Q: The target is an HNH endonuclease, or possibly one domain of it. Every structure and every effect on binding discussed here comes from a structure prediction model's reading of the interface, not from an experiment.

Target: MAKYTIVTTDGEDYVDSLREAHKTLRAMAEHMNYGGVRIHGTNVVAYCGQKRCAGHLLARLFETEA

Starting binder: SKELEKLIEEFKQILERYLDVILEIAREAKLSKKEVEEIEKEVEELIENFEEEAKKLPRKEAAKLQFKTQDKVEKIKKEADKELEEFEKQ

Backbone model:
């Protein structure tokens, strides 16, 4: 059973570690032309790197419930 | 639940920072006081609507509402960005 769930507008992805989660989320942000991601609790926010960038909610990241 | 309450509060804080950025842009674009107040009210209503509706939803459905709410706030920011761009051309 995967330890982490990533929820996006496209659906759910499951990964076994935070390392895999961060790699996946950074790849998503890069594909969408964002500069990076930050995590606020369970909210994953992509930042564009521009002045006055408010961010973009990219995904939710949860520990998968047992 | 406690977990749902935490989710709502965390996202509310994110949206409030969004509002701060939008208002800074609007003021830099020299929008009138009324225009700035209308933007503030519109975003505040989106935040209130999210908070009220998310309380009624399972965690998965609340996440969908988060994405929808962000889309609406992003549209407002894009409008403010255009106003600033127009102002800076003159």
């Amino acid at each position: 059973m995967a330890k982490y769930t990533i929820v996006t507008t496209d659906g759910e992805d499951y990964v076994d570690s935070l390392r895999e989660a961060h790699k996946t989320l950074r790849a998503m942000a890069e594909h969408m032309n964002y500069g990076g991601v930050r995590i606020h609790g369970t909210n994953v926010v992509a930042y564009c790197g521009q002045k006055r960038c408010a961010g973009h909610l990219l995904a939710r990241l949860f520990e998968t419930e047992a | 639940s406690k977990e749902l309450e935490k989710l709502i509060e965390e996202f509310k804080q994110i949206l409030e920072r969004y509002l701060d950025v939008i208002l800074e842009i609007a003021r830099e674009a020299k929008l009138s006081k009324k225009e700035v107040e209308e933007i503030e009210k519109e975003v505040e209503e989106l935040i209130e609507n999210f908070e009220e509706e998310a309380k009624k939803l399972p965690r998965k459905e609340a996440a969908k509402l988060q994405f929808k709410t962000q889309d609406k706030v992003e549209k407002i920011k894009k409008e403010a960005d255009k106003e600033l761009e127009e102002f800076e051309k003159q």

The first candidate carries F11A, in helix 1 of the binder. The starting design has no reliably predicted placement on the target, so I can't say what F11 touches. Does the F11A variant hold on to the target more tightly?

A: Seemingly yes, and by a large margin in the predictions. The binder now has a confident placement, with A11 lightly touching the target's N43 and R60. A likely reason is that a large greasy ring suits a spot beside a polar and a charged residue poorly, and alanine removes it. F11A is carried forward.

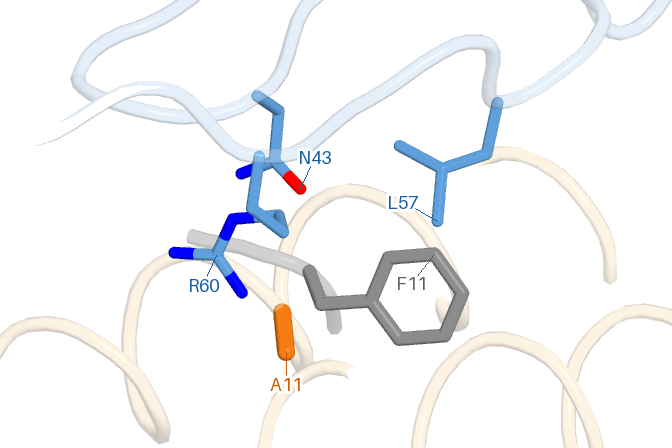
Close-up of F11A, with the old side chain in gray, the new one in orange and the target's N43, L57 and R60 in blue. Throughout, dashed lines are the polar contacts of just the one model drawn; a bond that most other predictions lack is treated as absent in the text.

Q: Next is Q70E, in helix 3. Q70 lies against the target's L57. Tell me whether Q70E affects how the binder binds the target.

A: It seems to: predicted binding weakens. E70 still lies against L57, so the contacts don't explain the loss. Perhaps a full negative charge is less welcome than a neutral amide beside a nonpolar leucine. The mutation is dropped.

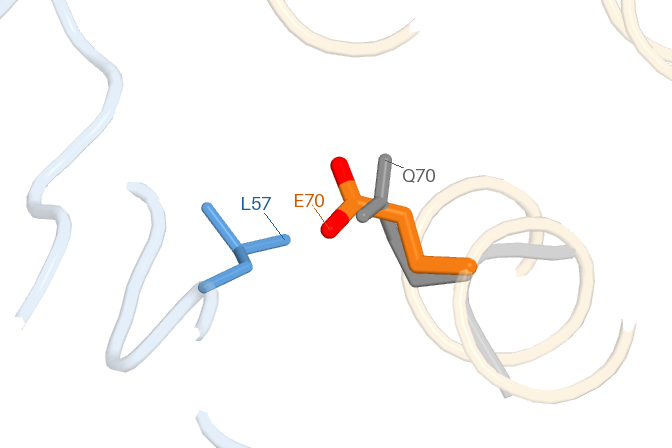
Close-up of Q70E, with the target's L57 drawn.

Q: Now two mutations together, E28Q in helix 1 and F67W in helix 3. E28 forms a salt bridge with the target's R52, while F67 sits among the target's V7, T8, T9, L57, L58 and A59. Does the pair help or hurt?

A: It hurts, badly, by the model's estimate. The confident placement is gone, so there are no new contacts to read. Glutamine has no charge to pair with R52, which may contribute, but the wider tryptophan could matter as much; the pair can't be split. The best design so far keeps E28 and F67.

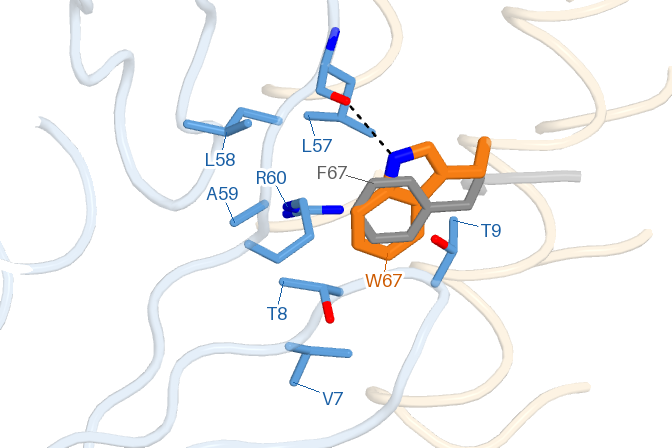
Close-up of F67W, with the target's V7, T8, T9, L57, L58, A59 and R60 drawn.

Q: The next candidate combines E10Y in helix 1 with Q70Y in helix 3. E10 touches the target's G41, hydrogen-bonds to T42 and to T42's backbone, and forms a salt bridge with R60; its own backbone bonds to N43. Q70 rests on L57. Can you tell me, please, whether binding to the target gets worse or better?

A: Worse, most likely, according to the prediction. Y10 touches G41 and T42 and keeps the backbone bond to N43, but loses the salt bridge and the bonds to T42. Y70 reaches H56 and L57 and bonds to G55's backbone, and the binder's I14 gains contact with the target's V45. The missing negative charge at position 10 may outweigh those gains, though the two mutations aren't separated. Neither is kept.

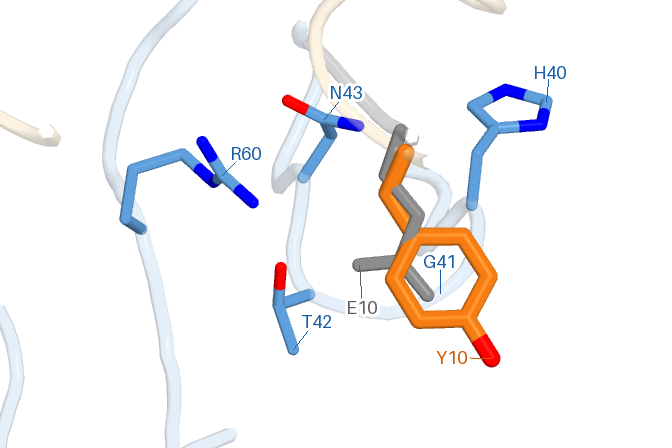
Close-up of E10Y, with the target's H40, G41, T42, N43 and R60 drawn.

Q: Rate Q66T, in helix 3: helps, hurts, or neutral? Q66 hydrogen-bonds to the target's N43 and R60 and lies against L57 and R60.

A: Helps, in the model's view. T66 keeps its bond to R60 and its contact with L57 but gives up N43. Elsewhere the binder's I14 meets V45, F67 meets R60 and Q70 bonds to L57's backbone, while E10 loses its salt bridge with R60. The shorter side chain may let its neighbors settle better, but that is only an inference. Q66T joins the best design so far.

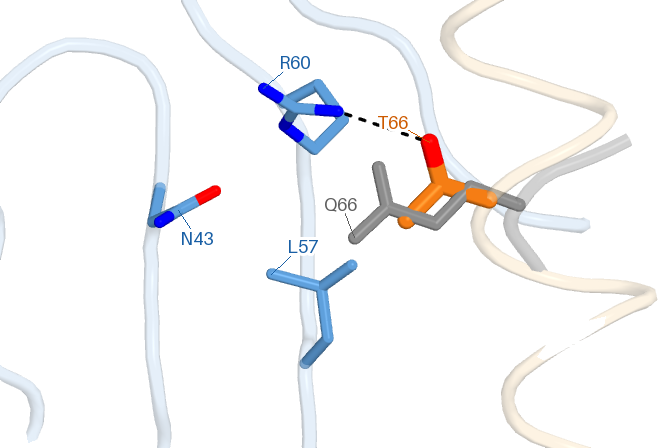
Close-up of Q66T, with the target's N43, L57 and R60 drawn.

Q: E3Q is near the start of helix 1, where E3 has no lasting contact with the target. Does the E3Q variant hold on more tightly?

A: Seemingly not; its predicted grip stays similar. Q3 makes no lasting contact either, which fits a small effect, although the binder's I14 loses V45. E3 stays.

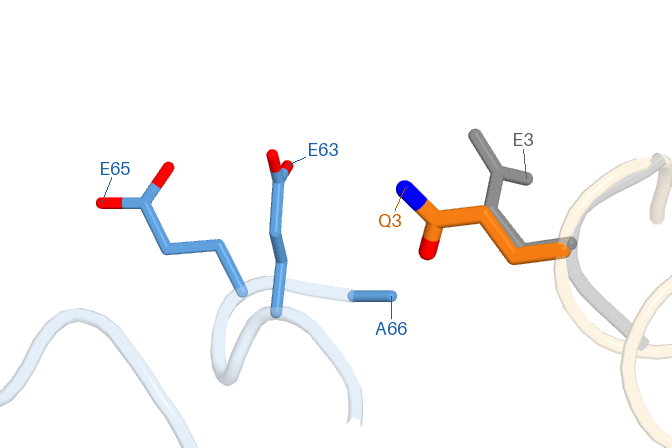
Close-up of E3Q, with the target's E63, E65 and A66 drawn.

Q: Further along helix 1, I25 rests on the target's R52. Tell me whether I25V affects how the binder binds the target.

A: It doesn't appear to, as far as the model can tell. V25 still rests on R52, and the two side chains are alike in character, valine being slightly smaller. The best design so far keeps I25.

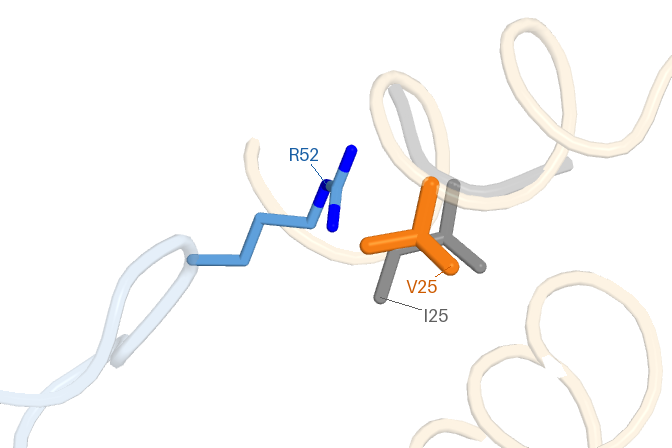
Close-up of I25V, with the target's R52 drawn.

Q: Two more in helix 1: A11H and I14L. A11 has only light contact with the target's N43 and R60, and I14 sits against N43 and V45. Do they help or hurt?

A: Neither, on the prediction. H11 lightly touches N43, L57 and R60, and L14 moves over to L57. Against that, the binder's K60 loses its hydrogen bond to the target's Y14 and its contact with F62, and T66 loses L57. Gains and losses may simply cancel. Both mutations are set aside.

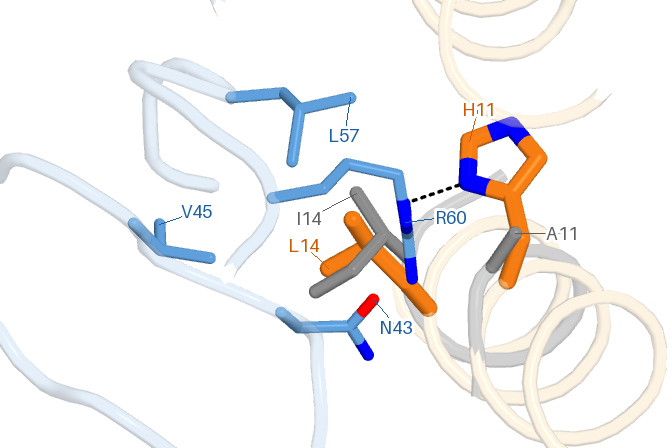
Close-up of I14L and A11H, with the target's N43, V45, L57 and R60 drawn.

Q: The next candidate pairs R17E in helix 1 with A63P in helix 3. R17 grazes the target's Y47 and A54; A63 lies against V7 and R60. Does binding get worse or better?

A: Worse, most likely, and the predicted drop is large. E17 gains a salt bridge with the target's R38, and P63 touches V7, R60 and F62. Yet the binder's L7 loses R60, Y18 loses its bond to G55's backbone and K60 loses E12. Proline commonly disturbs a helix, which could explain the scattered losses, but R17E isn't ruled out. Neither is carried forward.

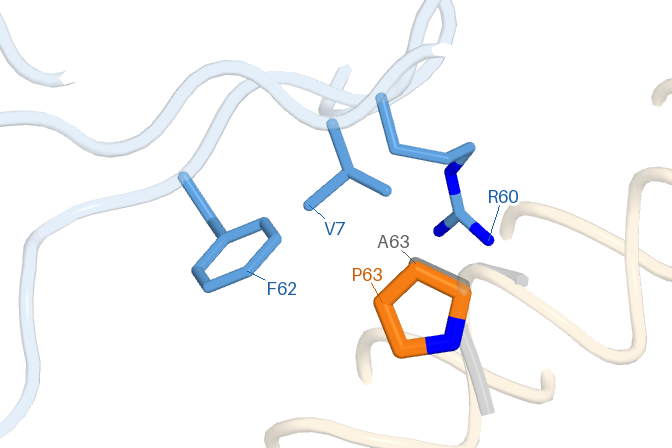
Close-up of A63P, with the target's V7, R60 and F62 drawn.

Q: Now four at once: E10K in helix 1, and E74I, K77E and L84F in helix 3. E10 touches the target's G41, bonds to T42 and its backbone, and bonds to N43 through its own backbone. E74 hydrogen-bonds to H56, K77 grazes R52 and L84 rests on R52. Rate the set: helps, hurts, or neutral?

A: Hurts, severely, by the model's reckoning. No confident placement remains. Lysine reverses the charge at position 10, a plausible problem near the target's positive R60, but this candidate can't assign blame among four mutations. The best design so far is unchanged.

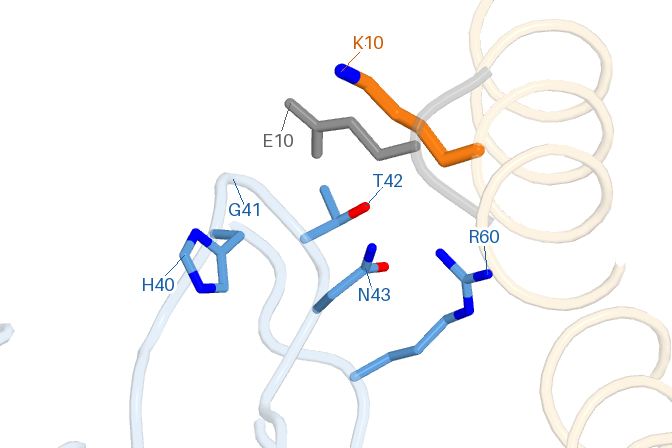
Close-up of E10K, with the target's H40, G41, T42, N43 and R60 drawn.

Q: Another four: V21I in helix 1, and K64L, Q70E and E88R in helix 3. V21 sits on the target's R52 and A54. K64 touches V7 and forms a salt bridge with E12, Q70 touches L57 and bonds to its backbone, and E88 grazes R52. Does this variant hold on more tightly?

A: Seemingly not; its expected grip stays similar. I21 and E70 keep their partners' contacts. L64 keeps V7 but loses the salt bridge, and R88 puts a second positive charge near R52. The binder's R17 gains A54, while I14 loses V45, Y18 loses G55's backbone and L84 loses R52. The contacts don't show what offsets these losses. None of the four is kept.

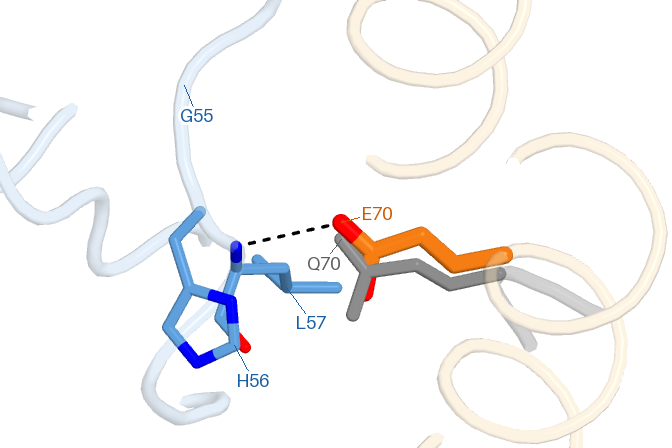
Close-up of Q70E, with the target's G55, H56 and L57 drawn.

Q: Here E10K comes alone. E10 still has its contact with the target's G41, its bonds to T42 and T42's backbone, and its own backbone bond to N43. Does E10K affect how the binder binds?

A: It seems to: predicted binding weakens greatly, and the confident placement disappears. So this one mutation is enough to undo the modelled complex. Swapping a negative side chain for a positive one near R60 is the likely trouble. E10 stays.

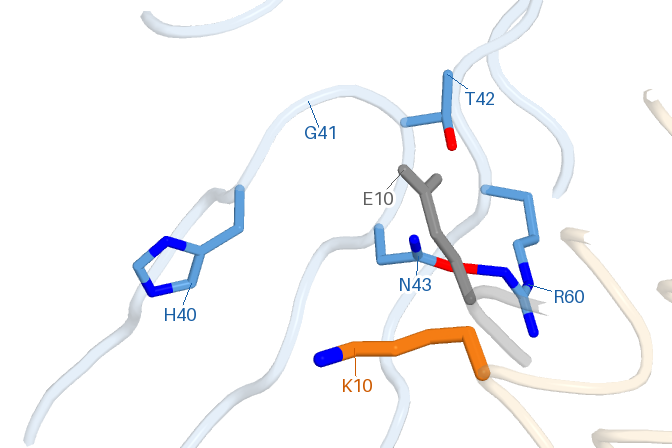
Close-up of E10K, with the target's H40, G41, T42, N43 and R60 drawn.

Q: Next, L46E in helix 2 with K60R, T66F and K77H in helix 3. L46 has no lasting target contact. K60 touches the target's T5, E12 and F62 and bonds to Y14; T66 touches L57 and bonds to R60; K77 grazes R52. Help or hurt?

A: They hurt, heavily, in the prediction, which finds no dependable placement. Phenylalanine's side chain can't replace threonine's hydrogen bond to R60, one possible cause among four. All are dropped.

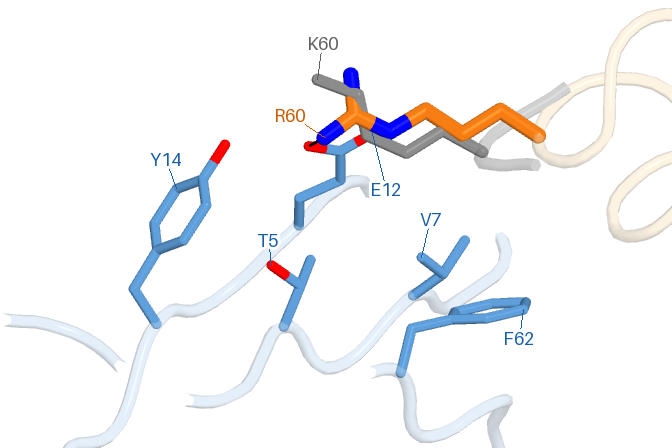
Close-up of K60R, with the target's T5, V7, E12, Y14 and F62 drawn.

Q: V21A in helix 1 comes with R59Y in helix 3. V21 rests on the target's R52 and A54. R59 lies on F62, bonds to E63's backbone and forms a salt bridge with E65. Is binding worse or better?

A: Worse, most likely, and by a wide predicted margin, again with no confident placement. Alanine offers less surface to R52 and A54, which may contribute, but R59Y could be as much to blame. V21 and R59 remain.

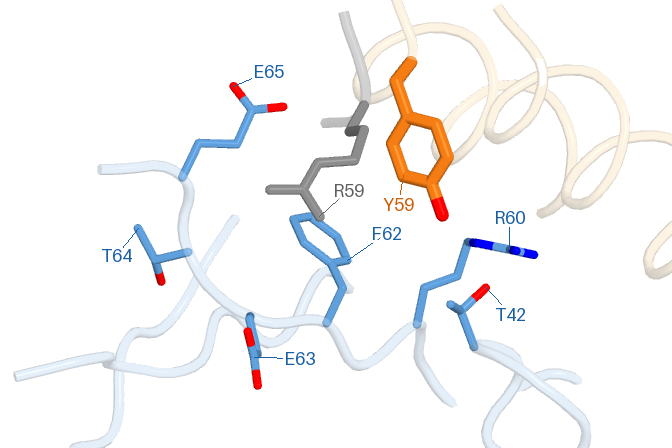
Close-up of R59Y, with the target's T42, R60, F62, E63, T64 and E65 drawn.

Q: Rate L7A, in helix 1: helps, hurts, or neutral? L7 lies against the target's T42, R60 and F62, and its backbone bonds to R60.

A: Hurts, strongly, by the model's estimate; the placement is lost. As the only mutation, it carries the blame. Alanine removes most of the greasy side chain that covered those residues, the probable reason. L7 stays.

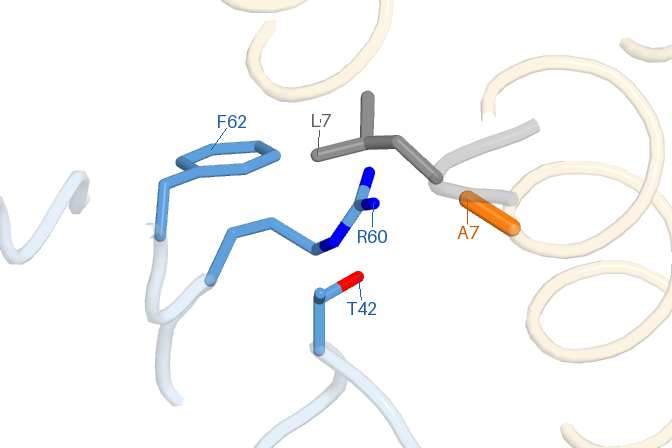
Close-up of L7A, with the target's T42, R60 and F62 drawn.

Q: Q13E and I14L, both in helix 1, come next. Q13 has no lasting target contact, and I14 sits against N43 and V45. Does this variant hold on more tightly?

A: Seemingly yes, in the predictions. E13 still touches nothing lastingly, while L14 keeps N43 and trades V45 for L57. Y18 loses G55's backbone and F67 loses R60. Leucine against leucine is a good nonpolar match, but I14L gave no gain alongside A11H, so the credit stays open. Both mutations enter the best design so far.

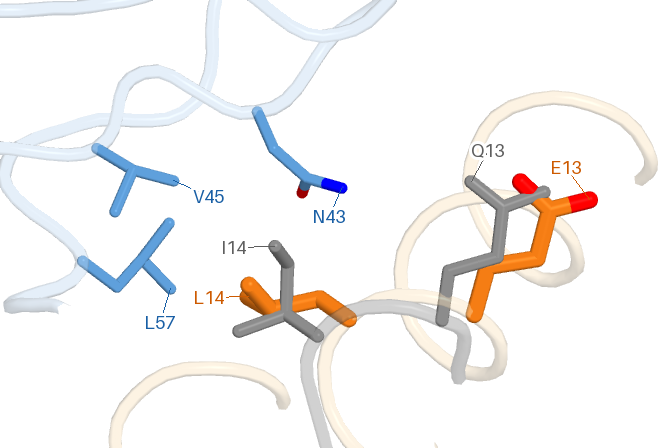
Close-up of I14L and Q13E, with the target's N43, V45 and L57 drawn.

Q: Position 10 again, now E10L alone. E10 has the same contacts with G41, T42 and N43 as before. Does it affect binding?

A: It seems to: binding weakens sharply in the model. L10 touches G41 and T42 and keeps the backbone bond to N43, but its side chain can't hydrogen-bond to T42. That probably outweighs new contacts from the binder's K64 to V7, F67 to R60 and K77 to R52's backbone. E10 stays.

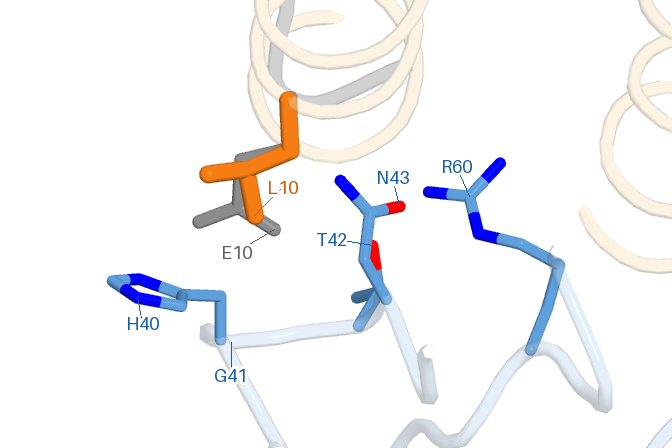
Close-up of E10L, with the target's H40, G41, T42, N43 and R60 drawn.

Q: Now L7F, E10Y and E24Q in helix 1, with L84F in helix 3. L7 touches R60 and F62 and bonds to R60 through its backbone. E10 keeps its contacts with G41, T42 and N43, E24 has none that last, and L84 rests on R52. Help or hurt?

A: They hurt, by a large predicted margin, and no trustworthy placement remains. Losing the negative charge at position 10 may be part of it, but the four aren't separated. None is kept.

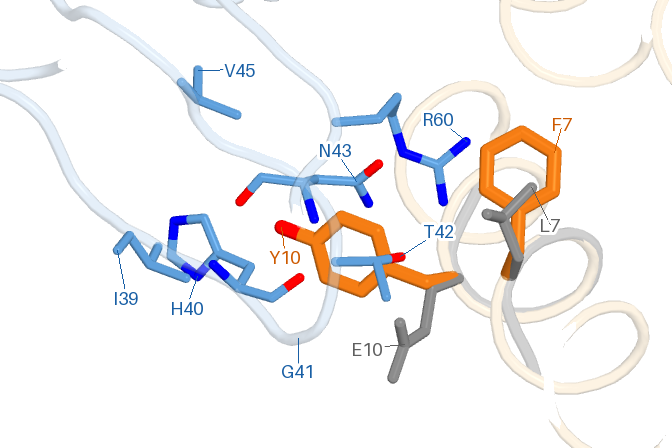
Close-up of E10Y and L7F, with the variant laid onto the earlier design's pose and the target's I39, H40, G41, T42, N43, V45 and R60 drawn.

Q: This candidate has E3Q and A11Q in helix 1, E52K in helix 2 and R59I in helix 3. E3 and E52 have no lasting target contact, and A11 grazes N43 and R60. R59 touches F62 and E65, bonds to E63's backbone and pairs with E65's charge. Is binding worse or better?

A: Better, most likely, on the prediction. Q3 now touches E63 and bonds to its backbone, Q11 bonds to R60, and I59 keeps F62 and E65 without the polar links. K52 touches nothing lastingly. Y18 gains G55 and its backbone, and K77 gains R52's backbone; L7 loses F62 and its backbone bond to R60, and E10 loses its backbone bond to N43. The new polar contacts may outweigh the losses, but no single mutation earns the credit. All four are carried forward.

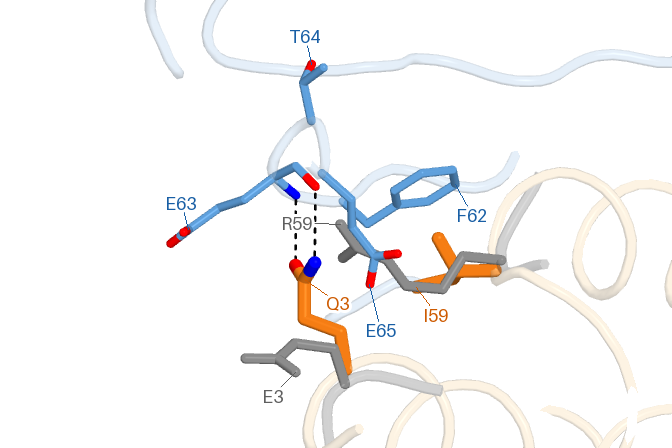
Close-up of R59I and E3Q, with the target's F62, E63, T64 and E65 drawn.

Q: Which design is best overall?

A: This last one, predicted to bind far better than the start, with a confident interface. Whether it really binds is unknown.

Final binder: SKQLEKLIEEQKELLERYLDVILEIAREAKLSKKEVEEIEKEVEELIENFEKEAKKLPIKEAAKLTFKTQDKVEKIKKEADKELEEFEKQ

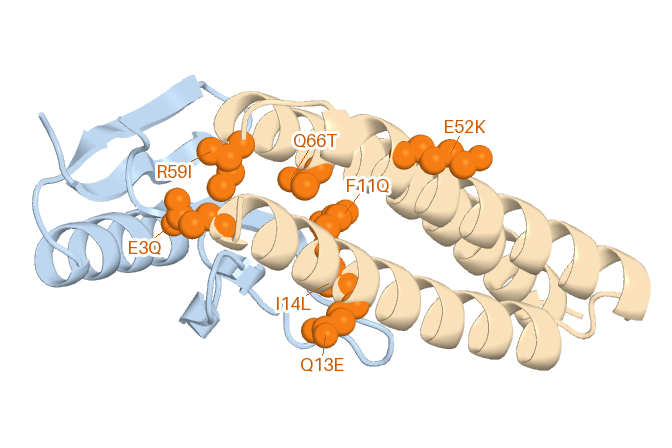
The whole final complex, with the target in pale blue, the binder in pale orange and the side chains that differ from the start as orange spheres.

Q: So what does this target want from a binder?

A: The predictions favor two helices, 1 and 3, sharing the work; helix 2 makes no lasting contact. Position 10 wants glutamate, bonding to T42: lysine or leucine alone costs a great deal, and tyrosine appears only in losing combinations. Position 7 wants leucine against R60; alanine alone is ruinous.

Nonpolar side chains suit position 14, facing L57, and positions 21 and 25, near R52. Isoleucine or valine serves at 25, and 21 seems to tolerate either. F67 fills a mostly nonpolar patch from V7 to A59. E28 pairs with R52. Changing both at once fails, so how much each matters is unsettled.

Near R60, threonine at 66 is favored over glutamine, and position 11 accepts alanine, histidine or glutamine but does poorly with phenylalanine. K60 and K64 suit the acidic E12, though leucine at 64 is tolerated in one combination. Position 70 favors neutral glutamine; glutamate hurts alone but not in a group. Position 59 can be arginine or, in company, isoleucine.

Avoid a positive charge at position 10 and a trimmed side chain at 7. Be wary of proline at 63, whose one trial came with another mutation.